# Mutating a minibinder against a DUF2080 family protein

The target is a DUF2080 family transposase-associated protein from an unclassified Methanosphaera, and the sequence used here may be a single domain of it. Its binding site consists mainly of a helix near the C-terminus and a neighbouring stretch that is largely loop.

Target sequence: MRRRKRKQEKLPLTDFKLNISDDIMEDLRKRIDHLTGVKEVVEQEDRIVYTTRNMPFVTLIPQDDCISVVCELPYDRILDMSRKCEVQPYATEDKVDIVTYKVKTKFDLQYAVSIVQQSFIYRSRLKL

Starting minibinder, 92 residues: GKRIYLGTYILEDENGEKYPHITVMIADEDEDPDEVKEELEEISKERLEEFIEALKEELGEDSEVKVHDFKVYVFDEEDDAPDIQEYVLENQ

In silico complex, binder last:
């Protein structure tokens, strides 16, 4: 058996085919899971939702070539100085913005963690 | 109650593009704020080196990256979610 054939075979991935996203996805999940009082909920086998105080604050959607990090909150509650996030104003049923950041690289991972932590603050301290 | 500590570094590239590096800690009101801020800065510095390395991989290893001084914003548990842009921009 030649070693090159085994090196060229795709690694076992759950439900998507991103060569580097598996490591990035795992690190992203670990960093979100370390936030105080966060719970992970897997939905429909194709996305992961994180909640705090039973309120969703981020959804991870693995895609073919990236991970979409989706947060629902007013965009002015996120510090995104270079405008790297995609924003859909008033797009939810409750008329809150949808803020999306697509993660492909290690830089994207670091930037996304900062976005996620800010969404976490918003939801963890939202008065009901 | 609890306090939320938001630690920020801001990275700036040669074109003036700014990249916030945010770290959050939640601590009891009984904890010494200075001790919490020291721990937050330590954690944030550890991640900052990874952030700078990753940014240089995107921009080119010869790129100059300016790091603005670490700042901490403290919010009480009963406060509404903060307007982070206002806090950061007004205190730069």
């Amino acid at each position: 058996m030649r070693r090159r054939k085994r090196k060229q075979e795709k690694l076992p991935l759950t439900d998507f085919k991103l060569n580097i996203s598996d490591d990035i996805m795992e690190d992203l999940r670990k960093r979100i899971d370390h936030l105080t009082g966060v719970k992970e909920v897997v939905e429909q086998e194709d996305r992961i939702v994180y909640t705090t105080r039973n309120m969703p604050f981020v959804t991870l959607i693995p895609q073919d070539d990236c991970i979409s990090v989706v947060c629902e909150l007013p965009y002015d509650r996120i510090l995104d100085m270079s405008r790297k996030c995609e924003v859909q104003p008033y797009a939810t049923e409750d008329k809150v913005d949808i803020v999306t950041y697509k993660v492909k690289t290690k830089f994207d991972l670091q930037y996304a963690v900062s976005i996620v932590q800010q969404s976490f603050i918003y939801r963890s301290r939202l008065k009901l | 109650g609890k306090r939320i500590y938001l630690g920020t570094y801001i990275l700036e590239d040669e074109n003036g593009e700014k990249y916030p590096h945010i770290t959050v800690m939640i601590a009891d009101e009984d904890e010494d704020p200075d001790e919490v801020k020291e721990e937050l800065e330590e954690i944030s510095k550890e991640r900052l080196e990874e952030f700078i390395e990753a940014l240089k991989e995107e921009l080119g290893e010869d790129s100059e990256v300016k790091v603005h001084d670490f700042k901490v914003y403290v919010f009480d548990e009963e406060d509404d979610a903060p307007d982070i842009q206002e806090y950061v921009l007004e205190n730069q």

The binder's second strand runs along target residues S114 to I121. Its first helix rests against target F107, and its second against target L79. All structures are computed, and every change in binding is a judgement drawn from a model's assessment of the interface, not a measurement.

## A54E/E77D/A81Y

The first candidate combines A54E/E77D/A81Y, and computed binding goes down. In a binder loop, A81 has a backbone hydrogen bond to target R77, whereas Y81 packs against R77, I121 and Y122. Binder D77 gains a salt bridge to target R125, and E54 keeps alanine's contacts. The bulky tyrosine may be responsible, but it is not tested alone. The starting design stays.

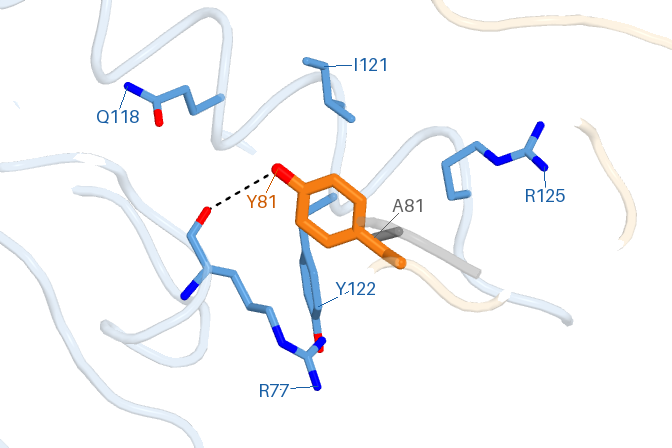
A81Y, with the old side chain gray, the new one orange, and target residues including R77, I121 and Y122 blue. Only one of the repeated predictions is pictured each time, with dashes for its possible hydrogen bonds; the text counts only contacts that most of the models share.

## Q85K

With Q85K, in the second helix, computed binding goes up. Glutamine touches target D76, I78 and L79 and hydrogen-bonds to the I78 backbone. Lysine instead lies along R77, I78 and L79, while binder L89 also reaches L79. The longer side chain may seat this helix better, and the mutation is kept.

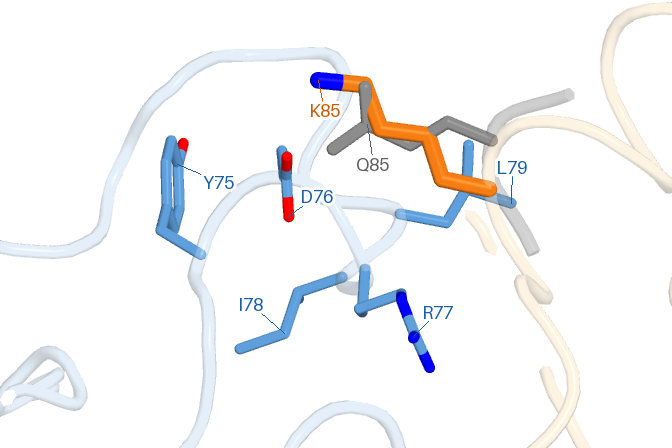
Q85K beside target D76, R77, I78 and L79.

## K85E

Computed binding goes down when K85E reverses the charge at this position. Glutamate retains only target L79, and binder L89 loses its contact there. A shorter, acidic side chain plausibly fits poorly near target D76, so lysine stays.

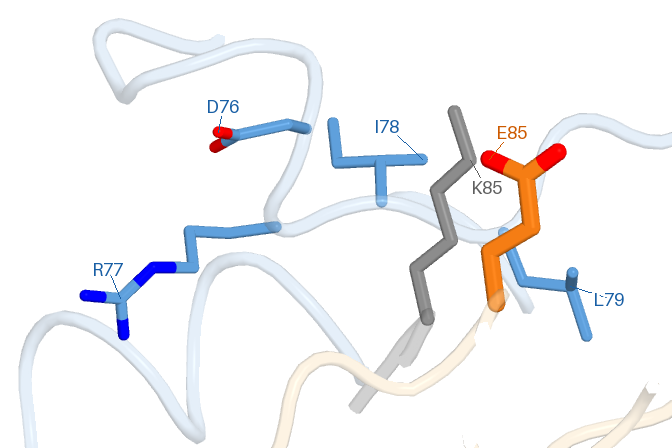
K85E with target residues D76 through L79.

## H21S

H21S, in the second strand, raises computed binding. Histidine has no stable target contact, and serine only grazes target S114. Elsewhere, binder F51 gains packing on target Y111 and binder E77 and D80 hydrogen-bond to target K127, although some other packing is lost. The benefit may therefore be indirect. H21S joins Q85K in the best design so far.

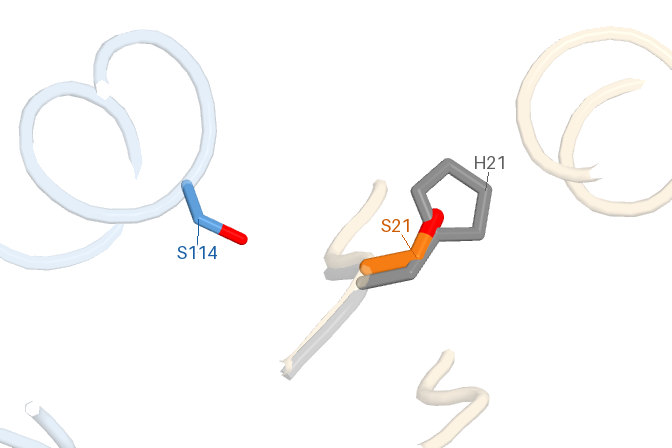
H21S next to target S114.

## D83N

D83N leaves computed binding about the same and is not kept. Either residue in this binder loop rests against target R77, suggesting that the negative charge contributes little.

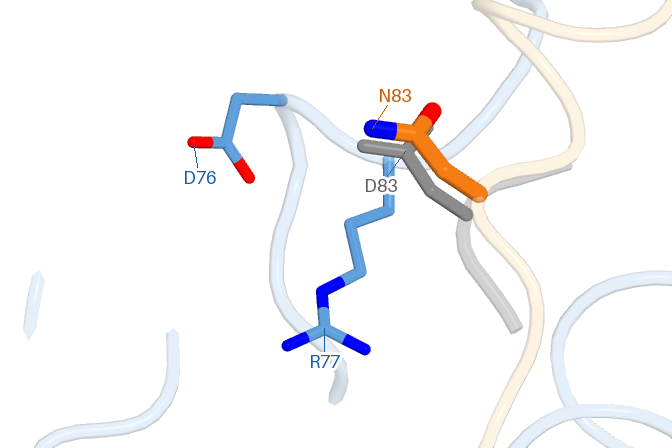
D83N near target D76 and R77.

## I4E/T23Y/D76E

The combination I4E/T23Y/D76E makes little difference to computed binding. In the first strand, E4 gives up isoleucine's contact with target I121 but gains a hydrogen bond to S124 and a salt bridge to R125. Binder Y23 trades a backbone hydrogen bond to target Q117 for packing on V113, and binder position 76 loses its backbone bond to target R125. Gains and losses may cancel, and none of these mutations is retained.

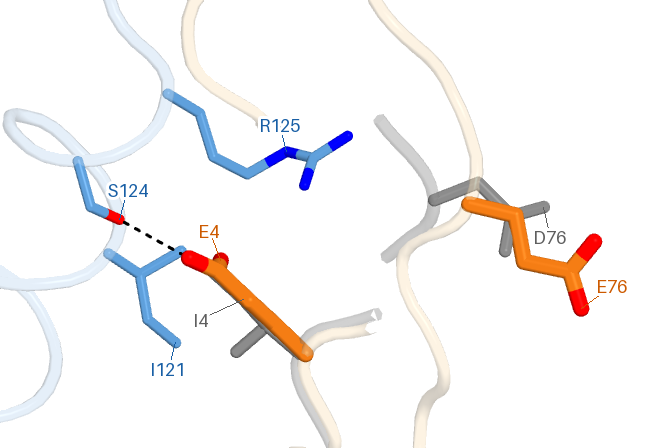
I4E and D76E with target I121, S124 and R125.

## K18Y/V24L/A81L

For K18Y/V24L/A81L, computed binding goes down sharply. Binder Y18 preserves lysine's contacts. In the second strand, L24 leaves target Q117 and reaches L35 and F120, while L81 loses alanine's backbone hydrogen bonds to target R77 and R125. Extra bulk at 24 or 81 may displace the binder's backbone, although the effects cannot be separated. The candidate is dropped.

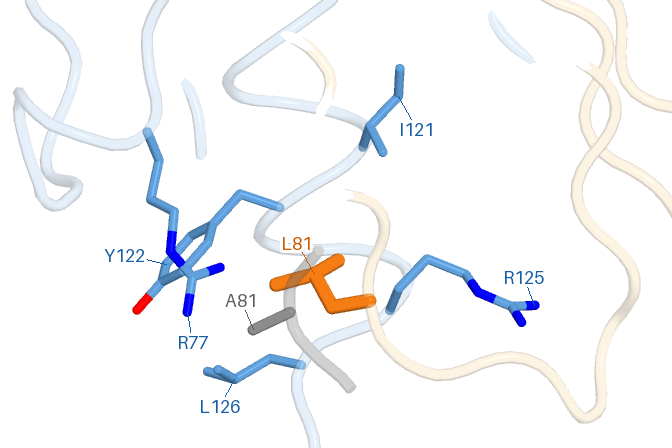
A81L among target R77, I121, Y122, R125 and L126.

## Y19W

Computed binding holds steady with Y19W. Both aromatic side chains reach from the second strand to target K84, F107 and Y111, so the larger ring appears to add little. Tyrosine stays.

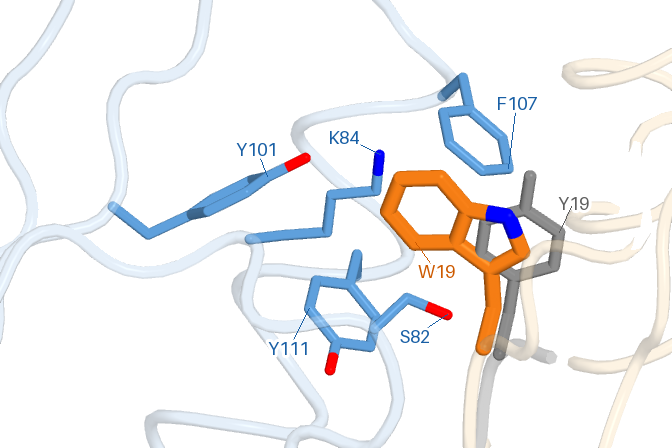
Y19W with target K84, F107 and Y111.

## P20A/V24A/R47N

Together, P20A/V24A/R47N send computed binding up. Binder A20 keeps a backbone hydrogen bond to target S114 but sheds proline's packing on L79 and M81. Where binder V24 leans on target Q117 and I121, A24 makes a backbone hydrogen bond to Q117 and touches F120 and I121. In the first helix, R47N replaces a positive charge close to target R31 with a hydrogen bond to it.

A closer strand fit and reduced repulsion are both plausible causes, but neither is isolated. All three mutations enter the best design so far.

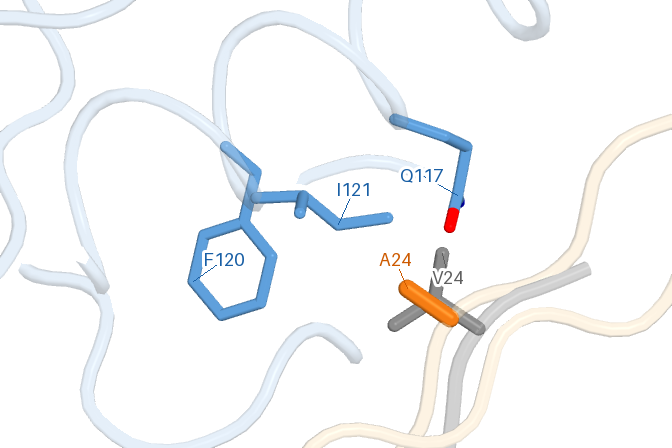
V24A beside target Q117, F120 and I121.

## D83N, revisited

In this background, D83N again has no clear effect on computed binding. The contact with target R77 persists while nearby loop contacts shuffle, and aspartate is retained.

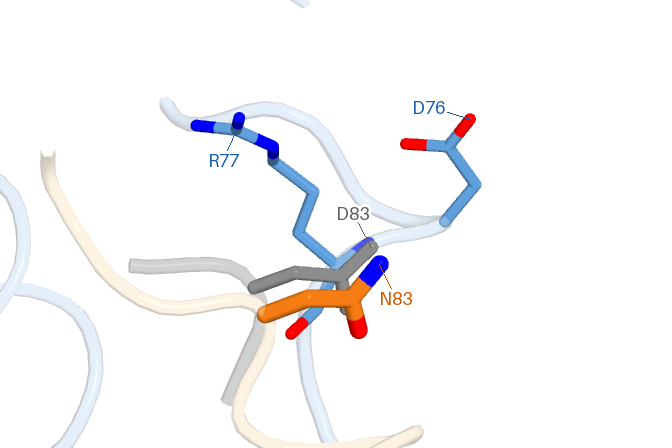
D83N alongside target D76 and R77.

## L6I

After L6I, computed binding is essentially unchanged. Both isomers offer a hydrophobic surface from the first strand to target I121, and leucine stays.

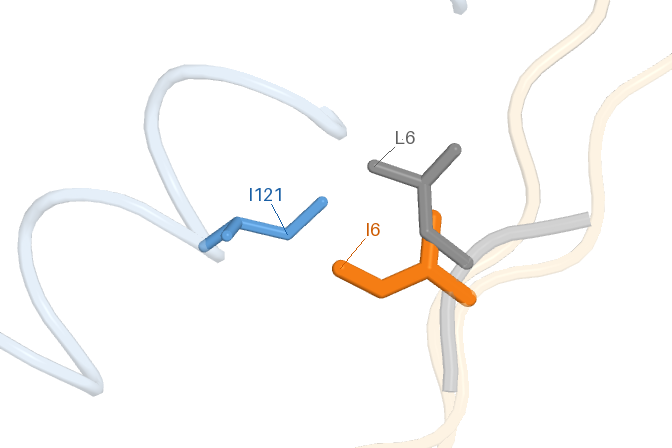
L6I next to target I121.

## I4R

I4R drives computed binding far down. Isoleucine packs against target I121 and R125. Arginine hydrogen-bonds to target S124, but it loses I121 and brings a positive charge close to target R53 and R125. Because the earlier candidate containing I4E also loses I121 without a net penalty, repulsion is the likelier explanation. Isoleucine stays.

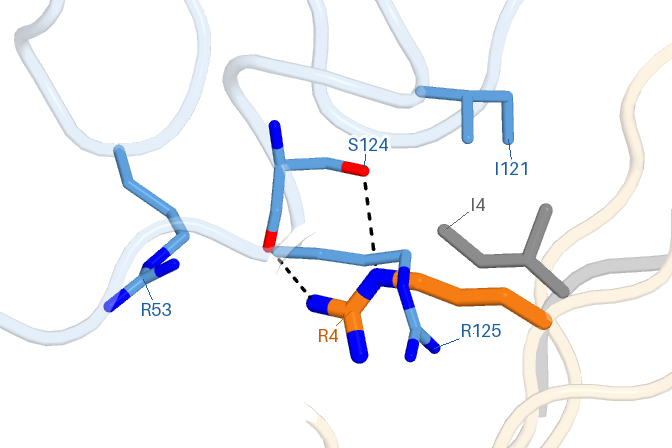
I4R among target R53, I121, S124 and R125.

## L6V

Shortening a side chain with L6V leaves computed binding level. Valine still reaches target I121, suggesting some latitude in size here. It is not carried forward.

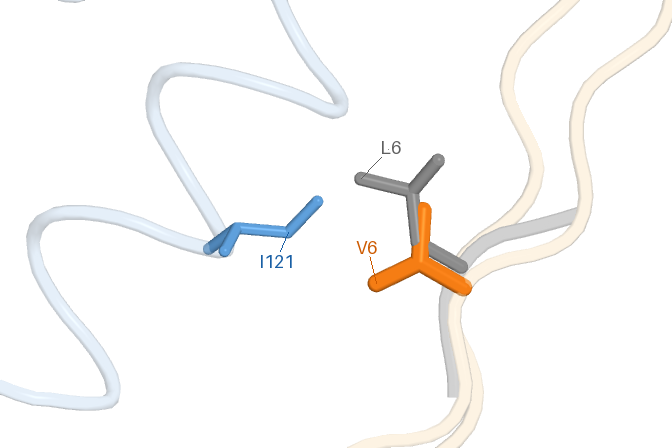
L6V beside target I121.

## E31V

With E31V, computed binding hardly moves. This binder loop glutamate only brushes target R2, and valine finds no lasting partner. The mutation is set aside.

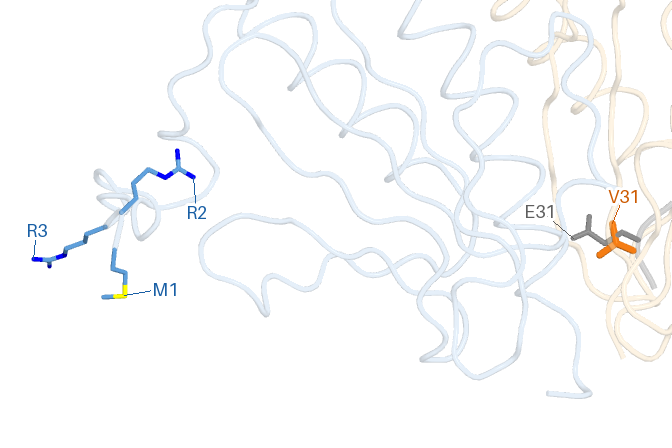
E31V near target M1, R2 and R3.

## E31K

The charge reversal E31K also leaves computed binding about where it was. Lysine makes no persistent target contact, consistent with a peripheral position, and is not kept.

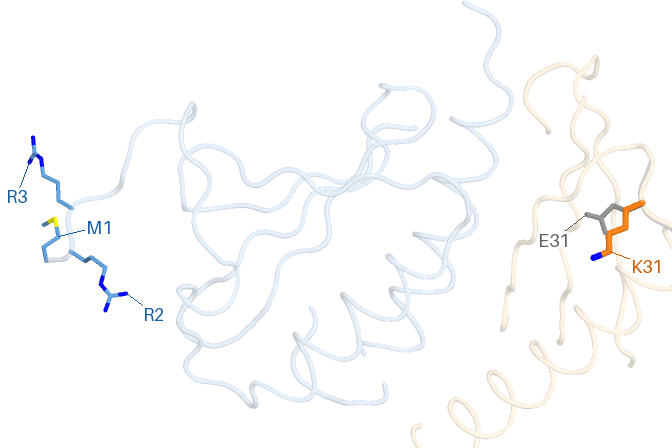
E31K with target M1, R2 and R3.

## K85R

K85R matches the best design so far in computed binding. Arginine reproduces lysine's backbone hydrogen bond to target R77, its packing along R77 to L79, and its proximity to the positive R83. The two appear interchangeable, and lysine remains.

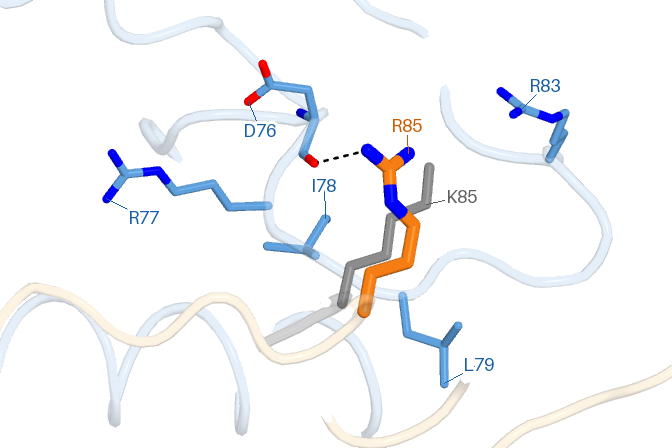
K85R beside target R77, I78, L79 and R83.

## E77D

On its own, E77D produces no appreciable change in computed binding and is not adopted. A salt bridge to target R125 replaces a backbone hydrogen bond to the same residue. This hints that the first candidate's decline comes from its other mutations, though the background differs.

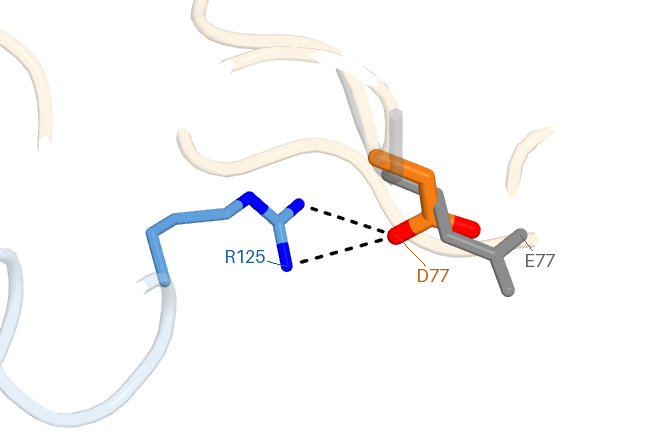
E77D next to target R125.

## K2E

Computed binding stays about the same with K2E. Lysine in the first strand has no regular partner, while glutamate makes a backbone hydrogen bond to target R125. Binder N47 meanwhile loses its bond to target R31, perhaps offsetting the gain. The mutation is not kept.

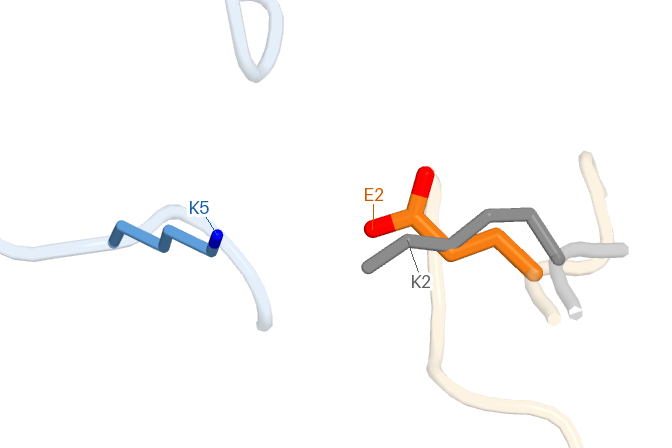
K2E with target K5.

## What this target wants from a binder

The best design overall carries P20A/H21S/V24A/R47N/Q85K. Its computed binding is far above that of the starting design, and its interface is predicted with confidence.

Final sequence: GKRIYLGTYILEDENGEKYASITAMIADEDEDPDEVKEELEEISKENLEEFIEALKEELGEDSEVKVHDFKVYVFDEEDDAPDIKEYVLENQ

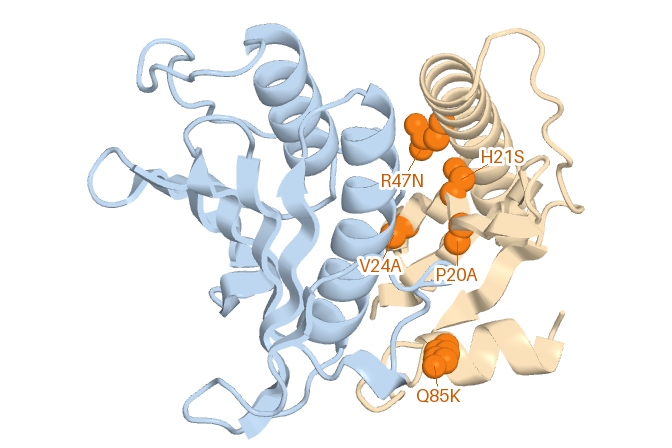
The final complex, with the target pale blue, the binder pale orange and the mutated side chains as orange spheres.

The predictions favor a strand that lies close along the target helix, with backbone hydrogen bonds from binder positions 20 and 24 to target S114 and Q117. Small side chains appear to suit positions 20, 21 and 24, although only serine at 21 is tested alone.

Hydrophobic contacts surround this strand. Binder Y19, F51 and L55 cover target F107, binder I4, L6 and I84 meet target I121, and binder V88 and L89 rest on target L79. Position 19 accepts tyrosine or tryptophan, and position 6 accepts leucine, isoleucine or valine. At 85, the predictions favor a long, basic side chain lying along target R77 to L79. A neutral polar residue at 47 may suit target R31.

The predictions argue against arginine at binder position 4 and glutamate at 85 and, less certainly, against bulky residues at 24 and 81. The substitutions tried at binder positions 2, 31, 77 and 83 make little difference, even where they draw a new hydrogen bond or salt bridge.